# Nanobody edits against 6-carboxy-5,6,7,8-tetrahydropterin synthase

The nanobody covers a surface of helices and adjoining loops on 6-carboxy-5,6,7,8-tetrahydropterin synthase from Planctomycetota. Small alanines sit among acidic side chains on the helices, while one loop presents isoleucine, glycine and proline. All structures and binding effects described here come from computer modelling of the interface, not from measurement.

Target sequence: MFTITVQSTFSAAHALSIAGQKETLHGHDFVTTVEIQGDRLDQDGLVCDFHTAKAALEAILDEFNNSNLNEIGPFNQPAGGINPTAENIAKYIYSEMHSRLDAALEPHAKVTAVSVTESPGCATTYRP

Starting nanobody: QVQLVESGGGLVQPGGSLRLSCVASGFSESTEAPIYMGWFRQAPGKEREGLSRIGMTRFGRTSYSDSVKGRFTISRDNAKNTVYLQMNSLKPEDTAVYYCARRVRNLRTGEKELYWGQGTQVTVSS

Structure prediction before any mutation:
């Protein structure tokens, strides 16, 4: 089994609601790492081209970059937004990476994890 | 082949409204990752000005320039690969050629690319 990783960063602000109390809005440089795994290689000997994987990730992160996460989807939806925690950010990015890459990866490989580092030493990993 | 085709331009009186449409075709998810679609305009003798954009994730973040905020609304219909610009309270200063644009990342190079439509004329005059 082969695993590849791609990583990129976005800068955004968020204010979390914890124990019924909303934090003051504050910013982070979020580091995002995506894992892609496959048992077999494609015709070029790859699980996935690193440029393809990184470009897909960066296209998703471009929407978050230089934003207040509380004001954008999925965190601000009228039917009930979700707290923009590292956990929910990682899960969302996984869903978007899966949607964008599934046709290129199927059936030999898949997106297997998304990790979001909010600050040094503080990271969350989502594995579906 | 990638194409963006604008429609809905024309002549309108001050205070009037127009709705522009942009139909996107020829895109491949295997070769590009979309970032946003947006609207620009260019009046004679002026630089092209960004007006509004909408993100291409399912929740689509919108943004507006100060010159049009509150008067113009961007929206999209993903089933039709179409983006709209609803323009209300039009002023003579809004007279320009209006361009649809699509921002993507090339999946082979990782570089950002910008595609343009042909433009549609909007004239606001008595």
């Amino acid at each position: 089994m082969f695993t590849i990783t791609v990583q990129s960063t976005f800068s955004a602000a968020h204010a979390l609601s914890i124990a019924g109390q909303k934090e003051t809005l504050h910013g982070h440089d979020f580091v995002t790492t995506v894992e892609i795994q496959g048992d077999r290689l494609d015709q070029d000997g790859l699980v996935c081209d690193f440029h393809t994987a990184k470009a897909a990730l960066e296209a998703i992160l471009d929407e978050f970059n230089n934003s207040n996460l509380n004001e954008i989807g999925p965190f601000n939806q009228p039917a009930g937004g979700i707290n923009p925690t590292a956990e929910n950010i990682a899960k969302y990015i996984y869903s978007e990476m899966h949607s964008r890459l599934d046709a290129a990866l199927e059936p030999h490989a898949k997106v297997t994890a998304v990790s979001v580092t909010e600050s040094p030493g503080c990271a969350t990993t989502y594995r579906p | 082949q990638v194409q963006l085709v604008e429609s809905g331009g024309g002549l309108v009186q001050p205070g009037g409204s127009l709705r522009l449409s942009c139909v996107a075709s020829g895109f491949s998810e295997s070769t590009e990752a979309p970032i946003y679609m947006g609207w620009f305009r260019q009046a004679p003798g002026k630089e092209r000005e960004g007006l509004s954009r909408i993100g291409m994730t399912r929740f689509g973040r919108t943004s507006y320039s100060d010159s049009v905020k509150g008067r113009f609304t961007i929206s999209r219909d993903n089933a039709k690969n179409t983006v709209y610009l609803q323009m209300n309270s039009l002023k003579p200063e809004d007279t320009a050629v209006y361009y649809c644009a699509r921002r993507v990342r090339n999946l082979r190079t990782g570089e950002k690319e910008l595609y343009w439509g042909q433009g549609t004329q909007v004239t606001v005059s008595s």

Each mutant is made from, and compared with, the best design so far, called the parent.

## R61W

R61W, in CDR2, is predicted to bind worse and is not kept. In the parent, Arg61 lies against the target's Glu63 and Ile72, and its backbone hydrogen-bonds to Glu63. The mutant has no reliable pose, so a poor fit of the rigid indole is only an inference.

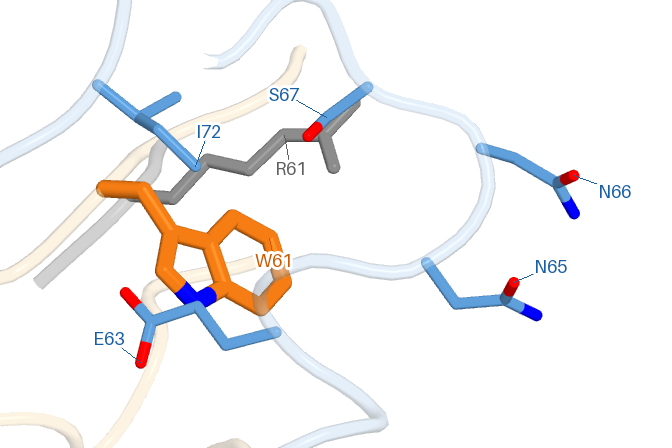
R61W laid onto the parent's pose, with the old side chain gray, the new one orange and target residues, including Glu63 and Ile72, blue. In every panel, a dashed line is a polar contact in that particular model; the discussion ignores those that don't recur across predictions.

## G55H/F59Y/R105K

With G55H/F59Y/R105K, computed binding goes up, and this mutant becomes the parent. In CDR2, Gly55 hardly reaches the target's Glu63, whereas His55 rests against it and hydrogen-bonds to neighbouring Asp62. Tyr59 keeps the phenylalanine's contacts with target Gly73, Pro74 and Tyr92.

In CDR3, Lys105 retains the arginine's salt bridge to target Glu58 but gives up the one to Asp62, which pairs with the binder's Lys112 instead. The backbone of binder Met56 also gains a hydrogen bond to target Arg100. The new partners for Asp62 may explain the gain, but this mutant cannot separate the edits.

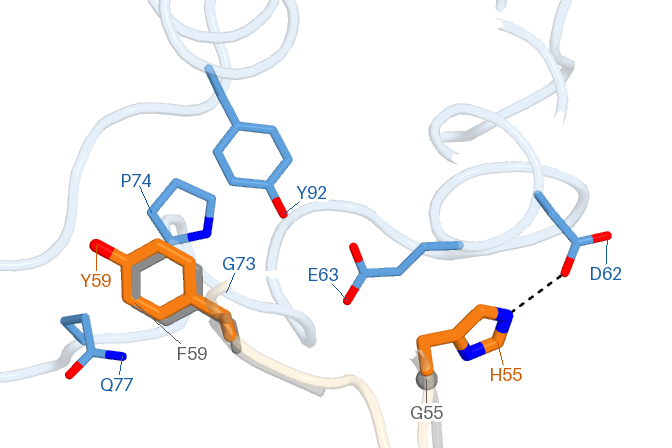
F59Y and G55H with target Asp62, Glu63, Pro74 and Tyr92.

## L107I

L107I is predicted to bind better and is carried forward. This CDR3 side chain moves from the target's Thr52 and Ala55 to His51 and Thr52, while the binder's Ala33 now meets Ala55. Isoleucine branches closer to the backbone than leucine, which may let CDR1 and CDR3 share this helix more comfortably.

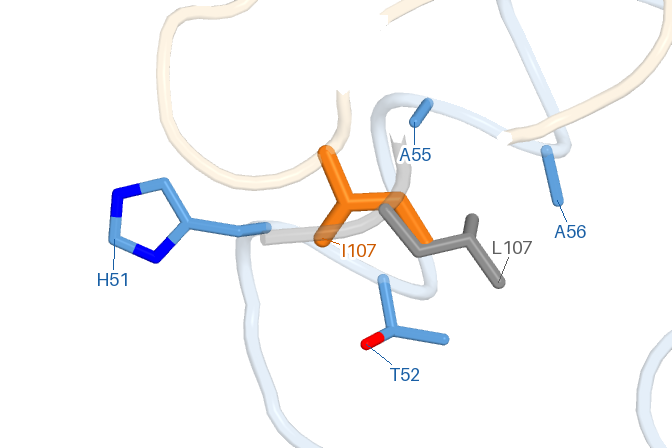
L107I beside target His51, Thr52, Ala55 and Ala56.

## I35L/H55Y/Y59G

Computed binding falls sharply with I35L/H55Y/Y59G, so the parent stays. In the parent, Ile35 of CDR1 sits against target Ala59 and Asp62, His55 bonds to Asp62, and Tyr59 covers the loop around target Pro74. Glycine removes that ring, and tyrosine may be too long at binder position 55. The mutant cannot be placed with confidence, and no single edit can be blamed.

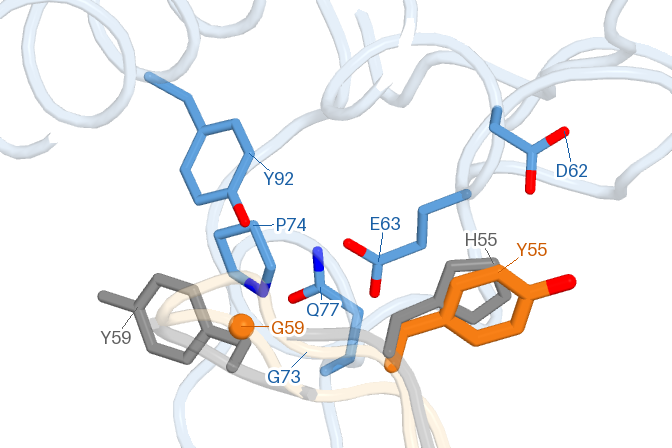
Y59G and H55Y with target Asp62, Glu63, Pro74 and Tyr92.

## T57V/R58Q/R61E

The CDR2 mutant T57V/R58Q/R61E is predicted to bind far worse and is dropped. The parent's Thr57 hydrogen-bonds to target Glu63 and Tyr92, Arg58 to Ser95, and the Arg61 side chain to the Glu63 backbone. No dependable pose emerges. Plausible costs include valine's lack of a hydroxyl and the loss of positive charge beside an acidic surface.

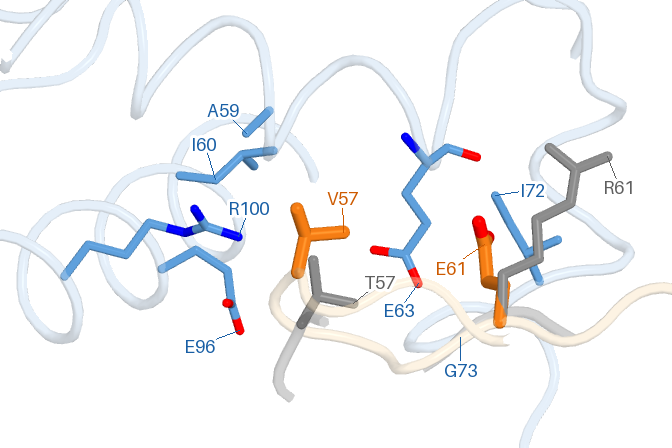
R61E and T57V laid onto the parent's pose, with target Glu63, Ile72 and Glu96.

## R58W/R61Y/I107T

R58W/R61Y/I107T sends computed binding far down, leaving the parent in place. Aromatic rings replace the arginines that bond to target Ser95 and Glu63, and a smaller, polar threonine replaces the isoleucine against target His51 and Thr52. Both CDR2 and CDR3 could suffer, but the pose is too uncertain to show where.

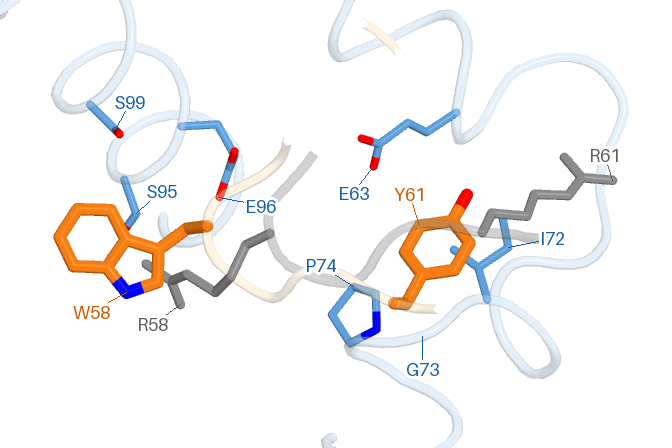
R58W and R61Y with target Glu63, Ile72, Ser95 and Glu96.

## Y59F/R61D/R108Y

Y59F/R61D/R108Y is predicted to bind much worse and is set aside. Aspartate at binder position 61 would bring negative charge beside target Glu63. In CDR3, tyrosine cannot form the salt bridge that the parent's Arg108 makes with target Asp49. Phe59 already fits in the starting design, so the charge edits seem likelier causes, though there is no trustworthy pose to check.

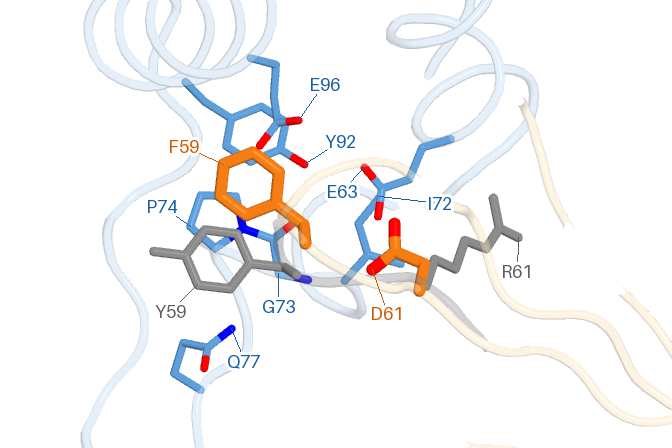
Y59F and R61D laid onto the parent's pose, with target Glu63, Ile72, Pro74 and Tyr92.

## I35F/T57R/R61F

For I35F/T57R/R61F, computed binding drops steeply, and the parent is retained. Larger side chains replace Ile35, which lies against target Ala59 and Asp62, and Thr57, which bonds to target Glu63 and Tyr92. Phe61 cannot supply the arginine's side-chain hydrogen bond. Crowding and lost polar contacts are reasonable guesses, as the model finds no convincing placement.

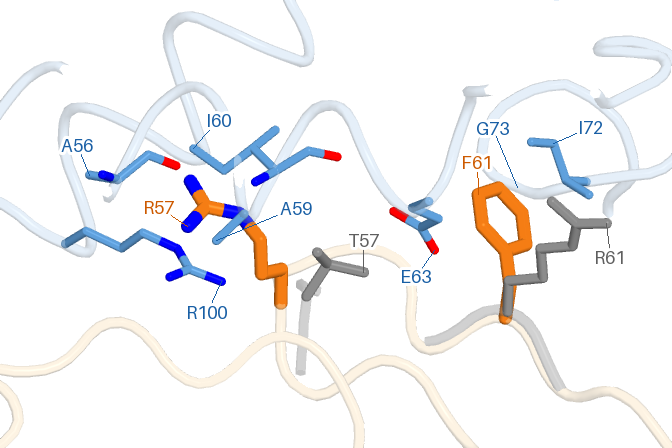
R61F and T57R laid onto the parent's pose, with target Ala59, Glu63, Ile72 and Arg100.

## Y59V

Y59V is predicted to bind far worse and is discarded. Valine still touches the target's Gly73 and Tyr92 but no longer reaches Pro74 or Gln77. Elsewhere, binder His55 loses its hydrogen bond to Asp62, and binder Arg108 its salt bridge to Asp49. Aromatic rings pack well against proline and glycine, so this loop probably needs a broader face than valine offers.

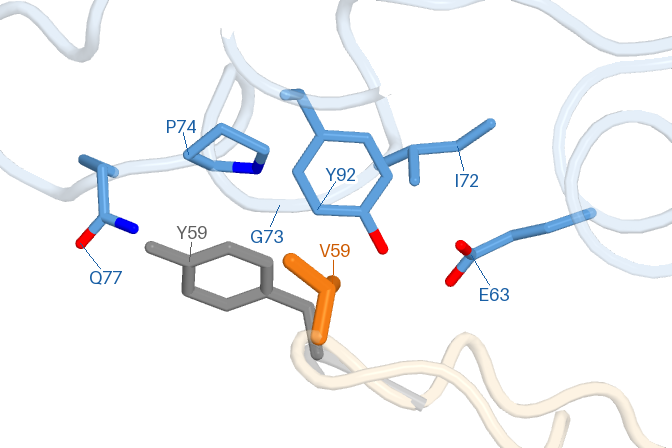
Y59V with target Gly73, Pro74, Gln77 and Tyr92.

## P34Y/M56D/Y59R

Computed binding goes down a long way with P34Y/M56D/Y59R, and none of these edits is kept. Tyr34 in CDR1 preserves the backbone hydrogen bond to target Arg100. However, Asp56 sits near the like-charged target Glu96, and Arg59 finds no lasting contact in place of the tyrosine's. The binder shifts, breaking the bonds from its His55 to Asp62 and its Thr57 to Glu63. Repulsion and loss of the ring may both contribute.

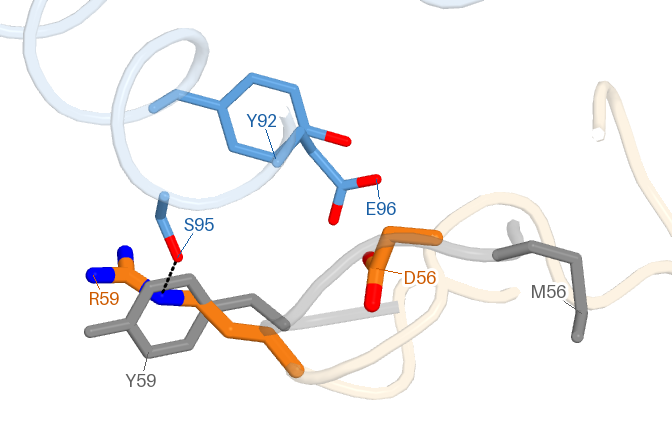
Y59R and M56D, with the parent laid onto the mutant's pose, near target Tyr92, Ser95 and Glu96.

## M56E

M56E raises computed binding and gives a new parent. Both methionine and glutamate at this CDR2 position bond to target Arg100 through the backbone, and the only contact change is the loss of a hydrogen bond from binder Thr57 to target Tyr92. The contacts do not explain the gain, and no new salt bridge appears.

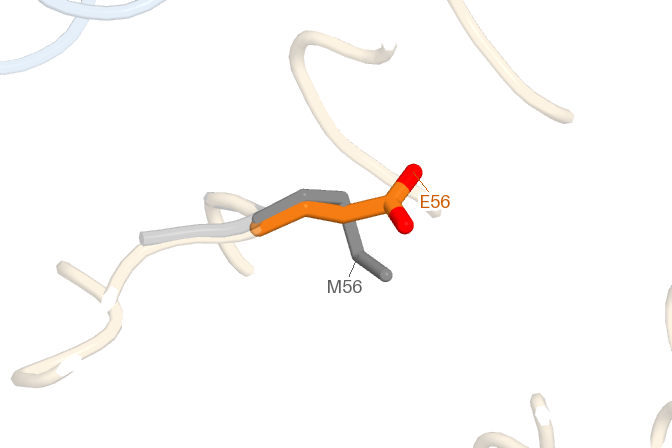
M56E, with no target residue close enough to be drawn.

## T57K

T57K is predicted to bind far worse, so threonine stays. Thr57 nestles against target Glu63 and hydrogen-bonds to it, whereas the mutant has no well-defined pose. Although lysine complements glutamate in charge, the site seems to need a short side chain with a well-placed hydroxyl.

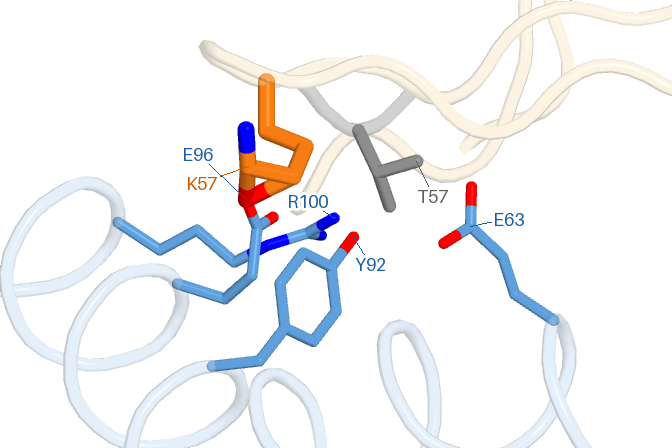
T57K with target Glu63, Tyr92, Glu96 and Arg100.

## E56D

With E56D, computed binding goes down, and the parent keeps Glu56. Aspartate has the same charge on a shorter side chain, and the backbone hydrogen bond to target Arg100 persists. Negative charge alone therefore seems not to account for the preference, which the contacts leave unexplained.

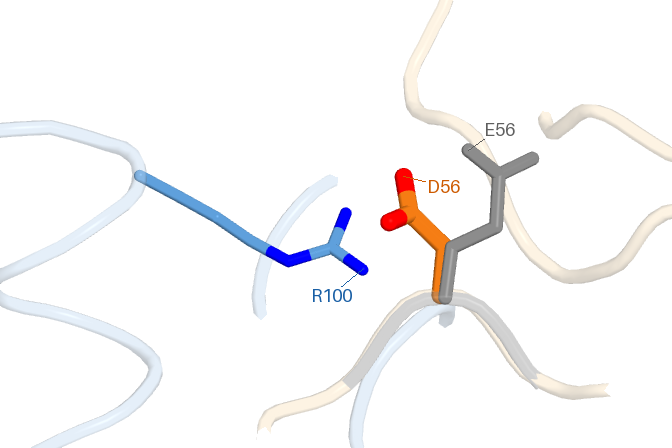
E56D beside target Arg100.

## K105R

The reversion K105R is predicted to bind worse and is not adopted. Arg105 forms salt bridges with both Glu58 and Asp62 of the target, where lysine pairs only with Glu58. At the same time, Asp62 loses its bonds to the binder's His55 and Lys112. Arginine appears to compete with other binder residues for one carboxylate, so its extra salt bridge may cost more than it brings.

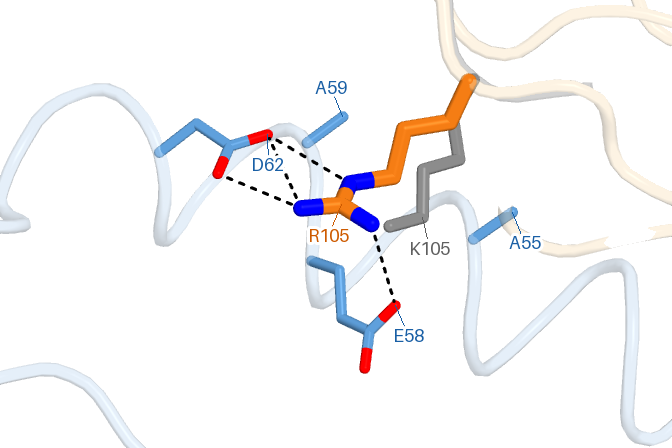
K105R with target Ala55, Glu58, Ala59 and Asp62.

## R61P

R61P lowers computed binding greatly, and Arg61 remains. Proline still lies against target Glu63 and Ile72, but it has neither a backbone NH nor a side-chain donor, and the hydrogen bonds to Glu63 vanish. Binder His55 also loses its bond to Asp62, although Thr57 regains one to target Tyr92. Packing alone seems insufficient at position 61, and the earlier tryptophan suggests that added bulk is no substitute for arginine either.

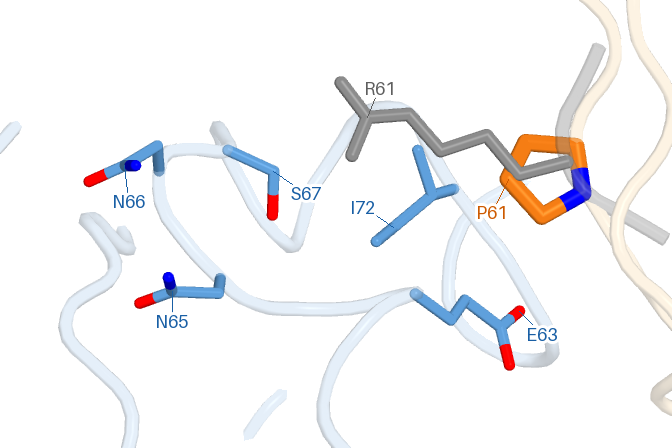
R61P with target Glu63, Asn65 and Ile72.

## R108K

R108K leaves computed binding about the same, and the parent is unchanged. In this parent Arg108 only grazes target His51, without its earlier salt bridge to Asp49, and lysine does likewise. Exchanging one positive side chain for another at the rim appears to matter little.

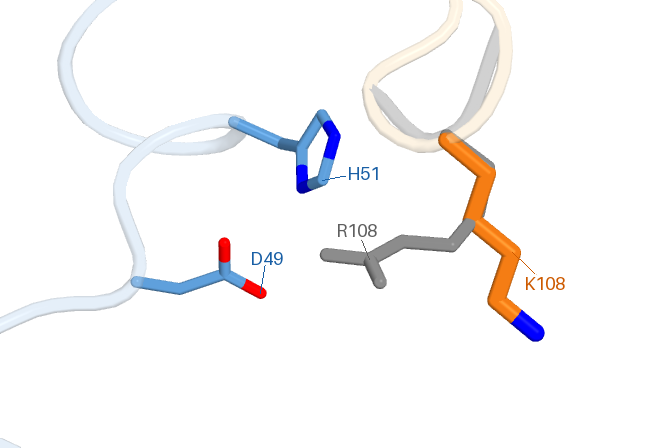
R108K with target Asp49 and His51.

## I107L

The reversion I107L is predicted to bind far worse, so isoleucine stays. Leucine leaves target His51, lies against Thr52, Ala55 and Ala56, and adds backbone hydrogen bonding to Thr52. Meanwhile, binder Ala33 loses its contact with Ala55, and binder Arg58 its backbone bond to target Glu96. As with L107I, the inference is that isoleucine lets the other loops sit better, outweighing leucine's richer local contacts.

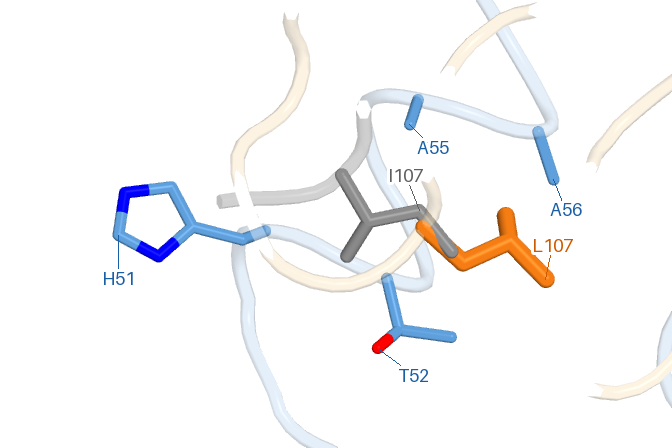
I107L beside target His51, Thr52, Ala55 and Ala56.

## G55H/M56E/F59Y/R105K/L107I together

The best design overall carries G55H/M56E/F59Y/R105K/L107I. It is predicted to bind far better than the starting nanobody, and its interface is modelled with confidence.

Final sequence: QVQLVESGGGLVQPGGSLRLSCVASGFSESTEAPIYMGWFRQAPGKEREGLSRIHETRYGRTSYSDSVKGRFTISRDNAKNTVYLQMNSLKPEDTAVYYCARRVKNIRTGEKELYWGQGTQVTVSS

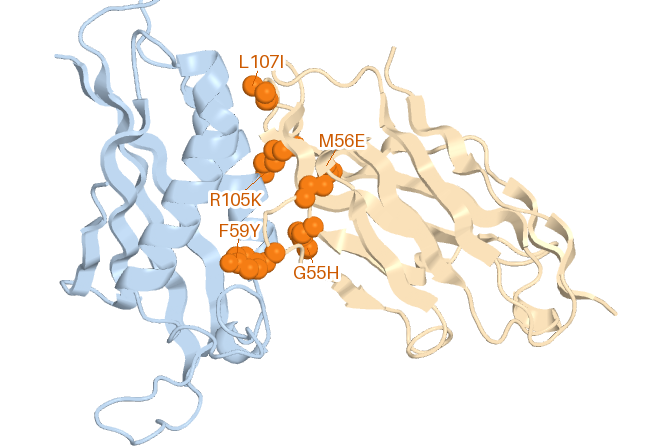
The whole final complex, with the target pale blue, the binder pale orange and side chains that differ from the start as orange spheres.

## What this target wants from a binder

The predictions favor an interface centred on CDR2 and the target's Asp62 and Glu63. His55 bonds to Asp62, although its edit is never tested alone, while a small hydroxyl-bearing Thr57 and a hydrogen-donating Arg61 engage Glu63. Binder position 59 does best with an aromatic ring over target Gly73, Pro74 and Tyr92, with no isolated comparison of tyrosine and phenylalanine. At position 56, glutamate is preferred to methionine or aspartate for reasons that remain unclear.

In CDR3, the predictions favor Lys105, which pairs with target Glu58 and leaves Asp62 to the binder's His55 and Lys112. They also favor Ile107 against target His51 and Thr52, while position 108 accepts arginine or lysine. CDR1 adds packing through Ala33 and Ile35, and a backbone bond from Pro34 to target Arg100.

The modelled results argue against replacing Arg61, putting a long basic residue at position 57, or removing the ring at 59. They also warn against judging an edit by its own contacts: Arg105 and Leu107 each gain some locally, yet contacts elsewhere disappear and computed binding goes down.